User: What chemical problem does this site on a bacterial MxaD family protein pose for a binder?

Advisor: The site combines a helix rich in nonpolar side chains with nearby loops and strands carrying methionine and proline. Acidic and basic residues lie among them, so a binder has to cover greasy surface while accommodating charges. All structures and binding changes discussed here come from computation, with no laboratory measurement.

User: These are the target and the starting 94-residue minibinder.

Target: MKTVTESVNFNHSAKVIWEIISDVSRSDWLPTVNKISIIDDCRVFEMDGMGSIKEKILECNHETMTLKYSAIETRTPIKHHLATMQLKSKGNDICELEWTTEIDPEVFSDAIYQGMLISVEGLKKVLTNKD

Starting binder: SRLIEELREALEGYSREARREFRKGGPNRPLAVLLLFWIDWALLTLDQLEEAEEIEDEEERERRKRELEEELREVFREIRKTYREIMRRKREEN

Predicted structure:
């Protein structure tokens, strides 16, 4: 088992970022994800080349701005996956996103981390387009 | 085995190319991440093949090896496909 973490500051209030992240069916900021369908407490989508993925939303807490989710159905031979995204206000319309993913087998940890980085880049692009 | 070691060396080559593309930034970053995922999958499958050689029951060993070899062929097909797409896009950018 391995844990990877990325922490990013944004020149936006935490609420602005949280409105994007907590809308769990929103895929325009995720460059590897096409369309997200919601079924019960799960989001289902396809990643190009990787087939269908089902993620269970374990927590979406609007008071703490915490989203937890886990990949529960995937073709990739993953034994454990748990991701946590938490926003912390830093005042002055600045916030910090802390994104943590637990992964087993550990061999996937580097690709997972790189995927988190391109997702952060996608989030920044959506924010820039809002002007 | 020697074959497994040769395949690991090939995967390291693909990994270096994927990481180079990721560091460049730009529109190939998502494909580079996808290639890294396939490479990691192949590396895991190779580890499992080495583990399968130690299965004592011959019938179970051969069944497991056949499953893993088929999976490995599929994953390598995806690696080559993704790598060719990255190279194709690079030519169009130039």
């Amino acid at each position: 088992m391995k844990t990877v973490t990325e922490s990013v500051n944004f020149n936006h209030s935490a609420k602005v970022i949280w409105e994007i992240i907590s809308d769990v069916s929103r895929s325009d900021w995720l460059p590897t994800v096409n369309k997200i369908s919601i079924i019960d407490d799960c989001r289902v989508f396809e990643m190009d080349g990787m087939g269908s993925i089902k993620e269970k939303i374990l927590e979406c807490n609007h008071e703490t701005m915490t989203l937890k989710y886990s990949a529960i159905e995937t073709r990739t031979p993953i034994k454990h996956h748990l991701a946590t995204m938490q926003l912390k206000s830093k005042g002055n319309d600045i916030c910090e996103l802390e994104w943590t993913t637990e992964i087993d087998p550990e061999v996937f940890s580097d690709a997972i981390y790189q995927g988190m980085l391109i997702s952060v880049e996608g989030l920044k692009k959506v924010l820039t387009n809002k002007d | 085995s020697r074959l497994i070691e040769e395949l690991r060396e090939a995967l390291e080559g693909y990994s270096r190319e994927a990481r180079r593309e990721f560091r460049k930034g730009g529109p190939n970053r998502p494909l580079a991440v996808l290639l890294l995922f396939w490479i990691d999958w192949a590396l895991l499958t190779l580890d499992q093949l080495e583990e399968a050689e130690e299965i004592e029951d011959e019938e179970e060993r051969e069944r497991r090896k056949r499953e893993l070899e088929e999976e490995l062929r599929e994953v390598f097909r995806e690696i080559r496909k993704t790598y060719r797409e990255i190279m194709r896009r690079k030519r169009e950018e130039n």

How do they meet?

Advisor: The binder's second helix provides most of the contact. Its Val33, Phe37, Trp41 and Leu44 run along the target from Ile118, past Met50 and Phe108, to Pro77 and Pro105. From the binder's first helix, Phe22 rests against the target helix and Arg19 forms a salt bridge with target Asp110.

User: What does p.Arg29Glu do? Binder Arg29, in the second helix, lies against target Ile118.

Advisor: Predicted affinity is essentially unchanged, and the starting design remains the current lead. Glu29 still touches Ile118, though it sits near the like charge of target Glu121. Small contact gains elsewhere may offset any repulsion.

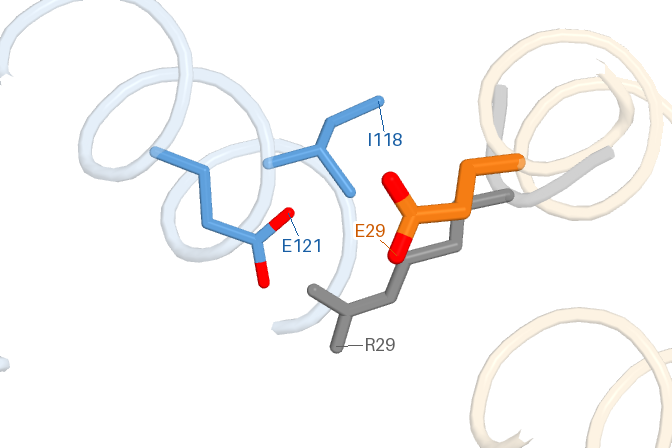
The p.Arg29Glu mutation beside target Ile118 and Glu121, with the old side chain gray, the new one orange and target residues blue. The close-ups each come from a single predicted structure, whose polar contacts are dashed; the description keeps to bonds found in a majority of the models.

User: What about p.Asp40Asn with p.Leu44Lys? In the same helix, Asp40 touches target Val107 and Phe108, while Leu44 touches target Pro77, Pro105 and Phe108.

Advisor: Predicted affinity decreases sharply. The variant has no reliably modelled binding position, so its contacts cannot be read. Lysine's charge may suit that nonpolar patch poorly, but the two mutations cannot be separated here.

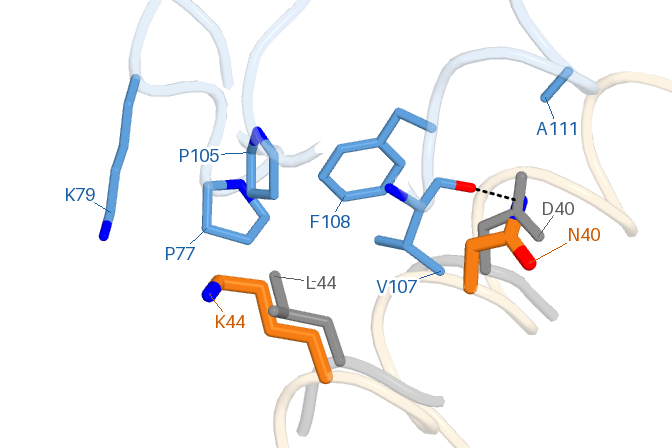
The p.Leu44Lys and p.Asp40Asn mutations with target Pro77, Lys79, Pro105, Val107 and Phe108.

User: And p.Glu71Tyr? Glu71, in the binder's third helix, makes no consistent contact with the target.

Advisor: This variant shows a decrease in predicted affinity. Tyr71 finds no consistent partner either, and binder Pro30 and Leu34 actually gain contacts, so the contacts leave the loss unexplained.

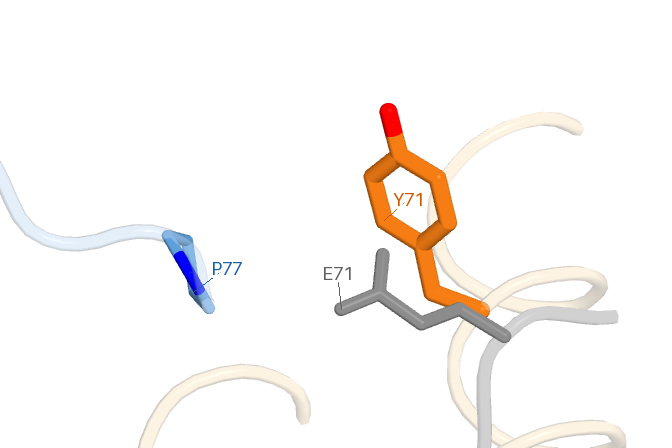
The p.Glu71Tyr mutation near target Pro77.

User: Nearby, binder Glu74 just grazes target Arg75. How does p.Glu74Asp fare?

Advisor: Predicted affinity holds steady. The shorter aspartate keeps the charge but has no lasting target contact, suggesting that the glancing touch contributes little in this design.

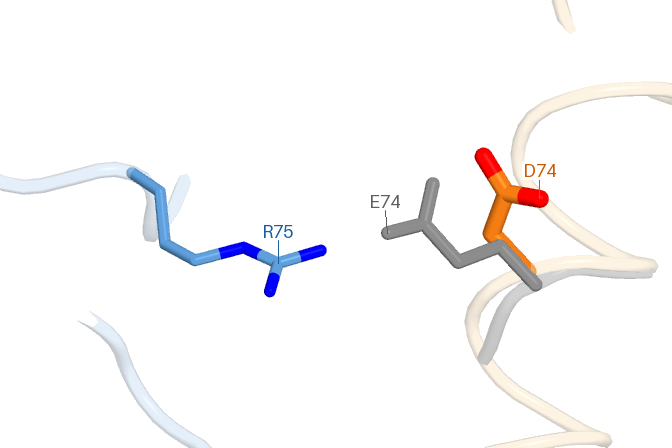
The p.Glu74Asp mutation beside target Arg75.

User: What happens with p.Leu3Ala? Leu3, in the binder's first helix, lies away from the target.

Advisor: There is no appreciable change in predicted affinity. Ala3 is also clear of the interface, which probably explains the tolerance, although binder Leu34 loses touch with target Met50.

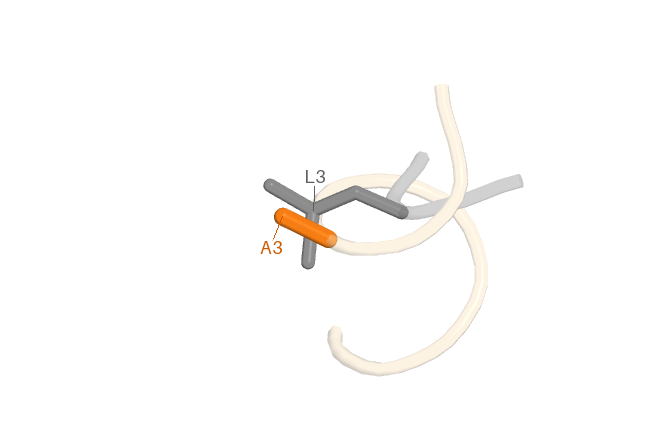
The p.Leu3Ala mutation, with no target residue close enough to be drawn.

User: How about p.Leu44Arg alone, replacing the leucine against target Pro77, Pro105 and Phe108?

Advisor: A large decrease in predicted affinity follows. Arg44 touches target Pro105 and Val107, gives up Pro77 and Phe108, and brings its positive charge close to target Lys79. Repulsion and poorer nonpolar contact are likely causes, and could apply to the earlier lysine too.

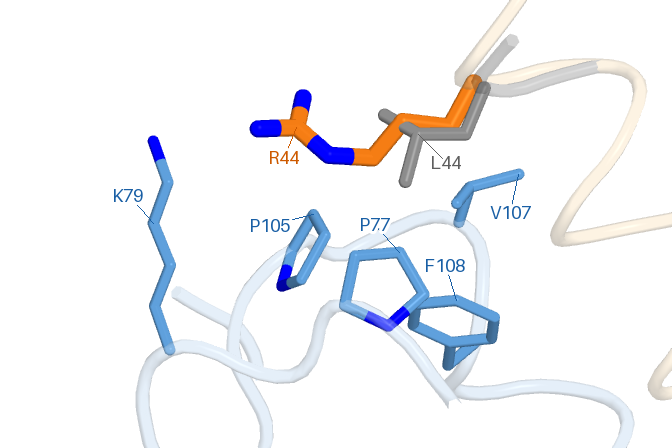
The p.Leu44Arg mutation among target Pro77, Lys79, Pro105, Val107 and Phe108.

User: Suppose p.Leu44Phe replaces that leucine, while p.Arg29His replaces the arginine on target Ile118?

Advisor: Predicted affinity decreases. His29 keeps Ile118, and Phe44 meets both target prolines while trading Phe108 for Val107. Binder Pro30, Leu34 and Phe37 lose their respective contacts with target Ile118, Met50 and Ile112. The helix may sit less snugly, though neither mutation can be singled out.

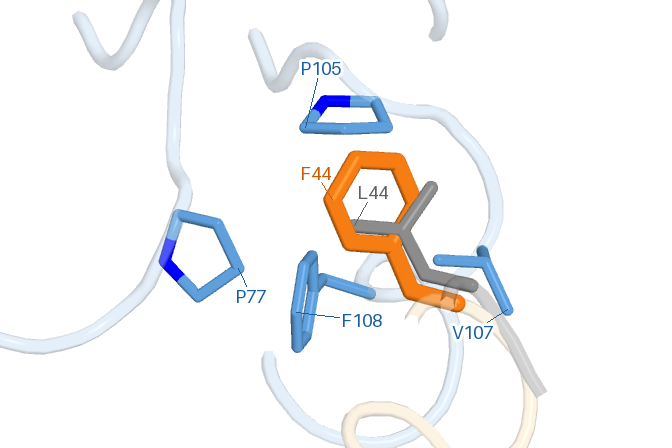
The p.Leu44Phe mutation with target Pro77, Pro105, Val107 and Phe108.

User: And p.Leu44Tyr, at the same position against target Pro77, Pro105 and Phe108?

Advisor: Predicted affinity increases, making this variant the current lead. Tyr44 lies against target Pro77, Pro105 and Val107. Aromatic rings pair well with proline, but Phe44 reaches the same residues, so the ring alone is an incomplete explanation. The hydroxyl may suit the patch's edge, although no hydrogen bond is evident, and the phenylalanine variant also carries His29.

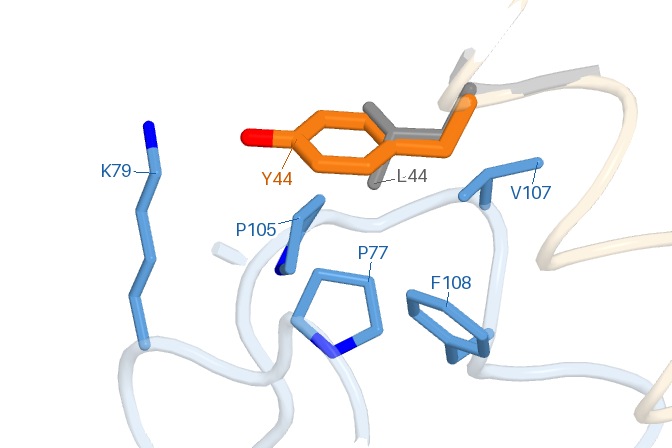
The p.Leu44Tyr mutation among target Pro77, Lys79, Pro105, Val107 and Phe108.

User: What of p.Phe22Leu with p.Tyr44Leu? Phe22 covers target Gln114, Leu117 and Ile118, and Tyr44 has the contacts just described.

Advisor: Predicted affinity stays about level, so the current lead keeps Phe22 and Tyr44. Leu22 reaches only target Gln114, while Leu44 recovers its original contacts. Undoing the tyrosine might be expected to cost something. Leu22 could be compensating, but its reduced contacts do not show how.

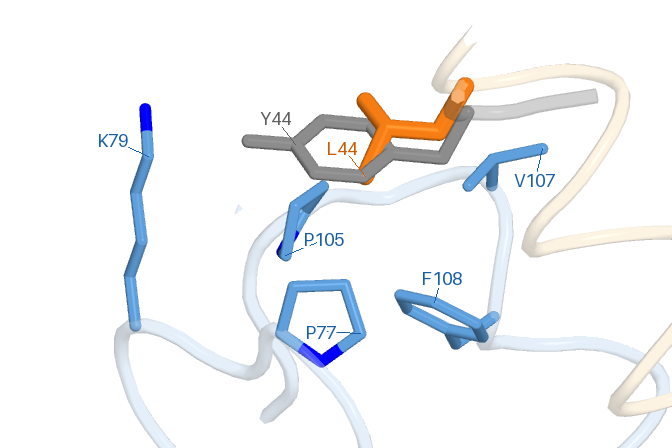
The p.Tyr44Leu mutation among target Pro77, Lys79, Pro105, Val107 and Phe108.

User: How does p.Asp40Ala do with p.Trp41Leu? Asp40 sits on target Val107 and Phe108, and Trp41 spans target Arg75, Thr76, Pro77 and Phe108.

Advisor: The pair increases predicted affinity, and both join Tyr44 in the current lead. Ala40 keeps the aspartate's partners, while Leu41 retains Pro77 and Phe108. Binder Phe37 shifts from target Thr76 and Phe108 to reach Met47, and binder Leu34 and Leu36 gain target Gly49 and Ala111, respectively. Removing a charge from nonpolar surface and trimming a bulky ring may let the helix settle better, but the credit belongs to the pair.

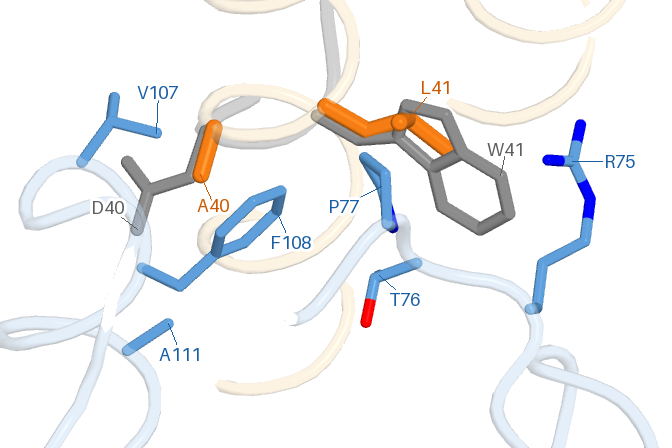
The p.Trp41Leu and p.Asp40Ala mutations with target Arg75, Thr76, Pro77, Val107 and Phe108.

User: In this lead, Arg29 touches target Ile118 and forms a salt bridge with target Glu121, while Leu34 meets target Gly49 and Met50. What do p.Arg29Gln and p.Leu34Val do?

Advisor: They leave predicted affinity much as it is, and the lead stands. Gln29 keeps only Ile118, and Val34 only Gly49. Binder Trp38 gains a hydrogen bond to the backbone of target Gly49, which may balance those losses.

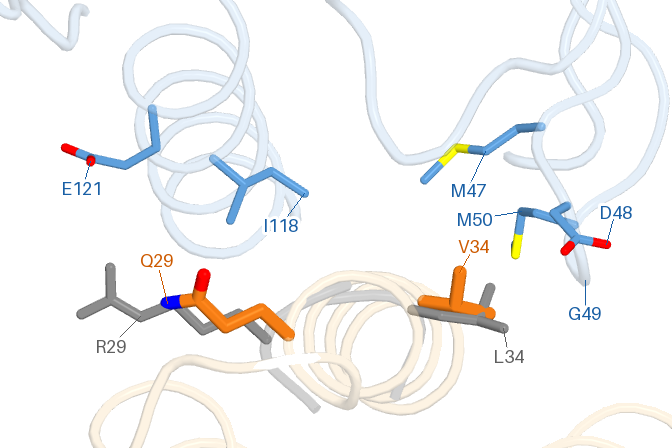
The p.Leu34Val and p.Arg29Gln mutations with target Gly49, Met50, Ile118 and Glu121.

User: And p.Leu43Lys with p.Val75Phe? Binder Leu43 touches target Val107, and binder Val75, in the third helix, brushes target Arg75.

Advisor: Together they decrease predicted affinity. Each new residue keeps its predecessor's contact, but binder Leu41 slips from target Pro77 to Thr76, and binder Glu71 loses the salt bridge it makes with target Arg75 in the current lead. Either the new charge or the added bulk could be disturbing this region.

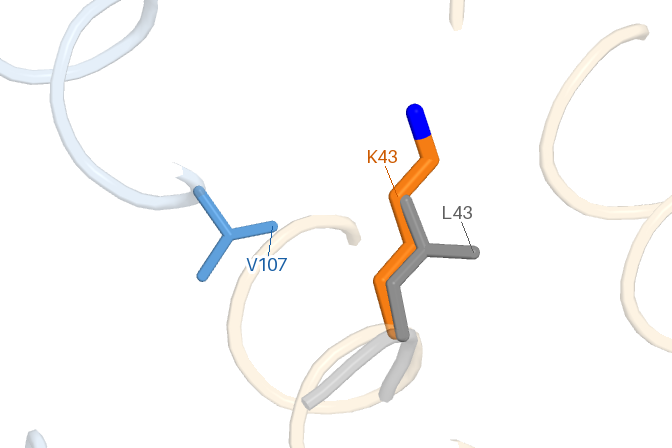
The p.Leu43Lys mutation beside target Val107.

User: What about p.Phe22Tyr with p.Phe37Glu? Phe22 lies on target Gln114, Leu117 and Ile118, and Phe37 among target Met47, Met50, Ala111 and Ile112.

Advisor: Here predicted affinity decreases. Tyr22 gains a hydrogen bond to target Gln114 but loses Leu117. Glu37 keeps only Met50 and Ala111, and the binder's Arg29 salt bridge disappears. A carboxylate in a greasy pocket is the likelier culprit, though this variant does not isolate it.

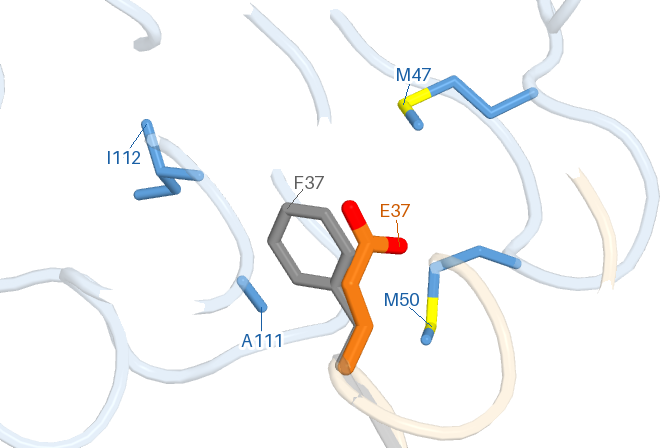
The p.Phe37Glu mutation among target Met47, Met50, Ala111 and Ile112.

User: How do p.Pro30Val and p.Glu71Arg fare? Pro30 touches target Ile118, and Glu71 pairs with target Arg75.

Advisor: The result is a decrease in predicted affinity. Val30 contacts target Pro31 and Thr32 instead, and Arg71 merely skims target Pro77. The salt bridges from binder positions 29 and 71 both vanish, as do binder Leu34's contacts. Changing the proline could reposition the helix, while the charge reversal removes an attraction, so either may contribute.

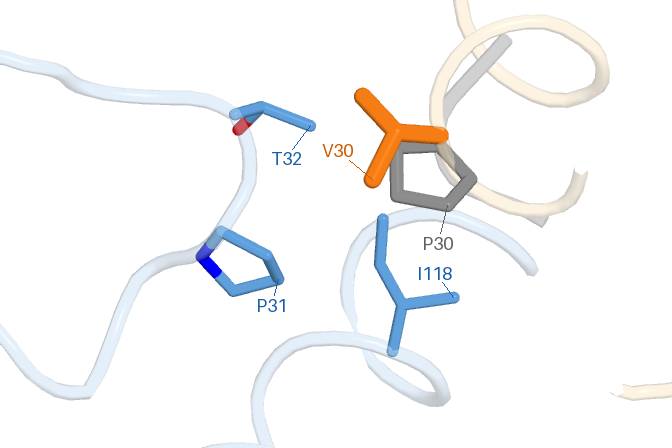
The p.Pro30Val mutation with target Pro31, Thr32 and Ile118.

User: What does p.Arg29Val do alone, given Arg29's contact with target Ile118 and salt bridge with target Glu121?

Advisor: Predicted affinity hardly moves, and the lead keeps arginine. Val29 still touches Ile118, as every residue tried here does. The salt bridge is lost, along with some contacts from binder Phe22 and Val33. That bridge therefore looks dispensable, perhaps because water competes for it.

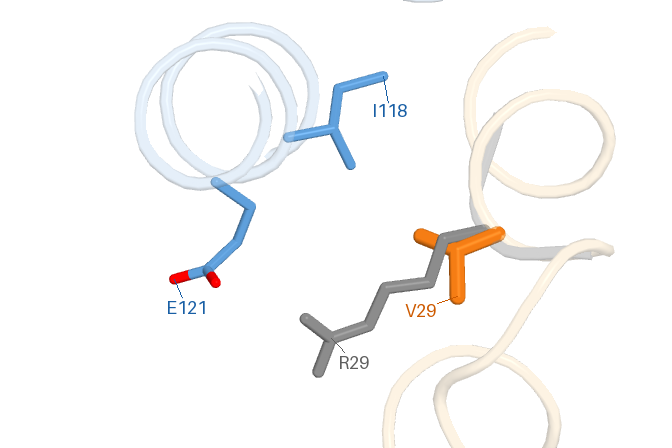
The p.Arg29Val mutation beside target Ile118 and Glu121.

User: And p.Glu71Val alone, replacing the binder's salt bridge partner for target Arg75?

Advisor: Predicted affinity decreases. Val71 has no stable target contact, and binder Pro30, Phe37 and Trp38 each lose one. The missing bridge may matter, but tyrosine is also unfavorable in the starting design, which has no steady bridge there. Glu71 may thus help more broadly, through overall charge or helix positioning.

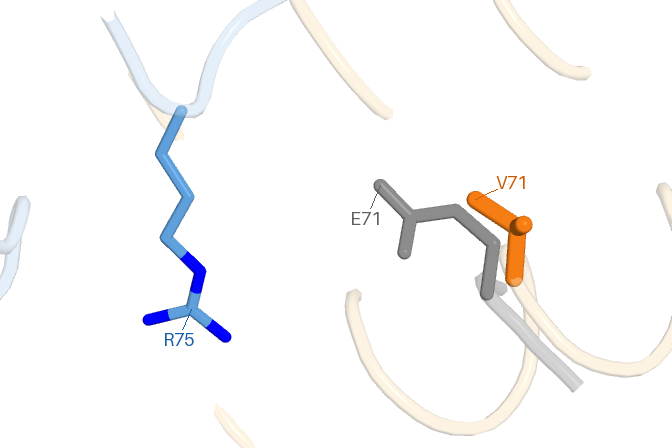
The p.Glu71Val mutation near target Arg75.

User: Which design is best overall?

Advisor: It is the variant carrying p.Asp40Ala, p.Trp41Leu and p.Leu44Tyr. Its predicted affinity shows a large increase over the start, and its interface is modelled with confidence.

Final binder: SRLIEELREALEGYSREARREFRKGGPNRPLAVLLLFWIALALYTLDQLEEAEEIEDEEERERRKRELEEELREVFREIRKTYREIMRRKREEN

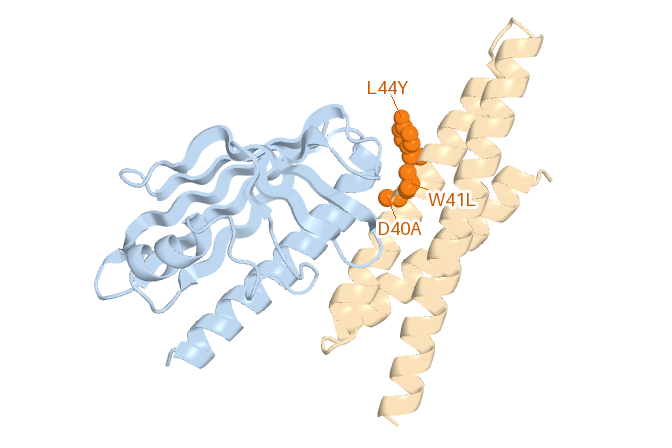
The final complex, with the target pale blue, the binder pale orange and side chains that differ from the start as orange spheres.

User: What does this target want from a binder?

Advisor: The predictions favor a largely nonpolar face on the binder's second helix. Val33 lies along the target helix, and Phe37 sits among target Met47, Met50, Ala111 and Ile112. Small Ala40 and aliphatic Leu41, favored as a pair, cover target Val107, Phe108 and Pro77, while uncharged Tyr44 rests on target Pro77 and Pro105.

Around that core, the predictions favor keeping binder Glu71, which joins Glu74 in pairing with target Arg75. Binder Arg19 bridges to target Asp110, although its importance is untested. Binder position 29 accepts varied side chains, and positions 22 and 34 tolerate smaller nonpolar ones in the combinations tried.

The clearest thing to avoid is positive charge at binder position 44, near target Lys79. Charges at binder positions 37 and 43, and replacing binder Pro30, also accompany lower predicted affinity, though only alongside a second mutation.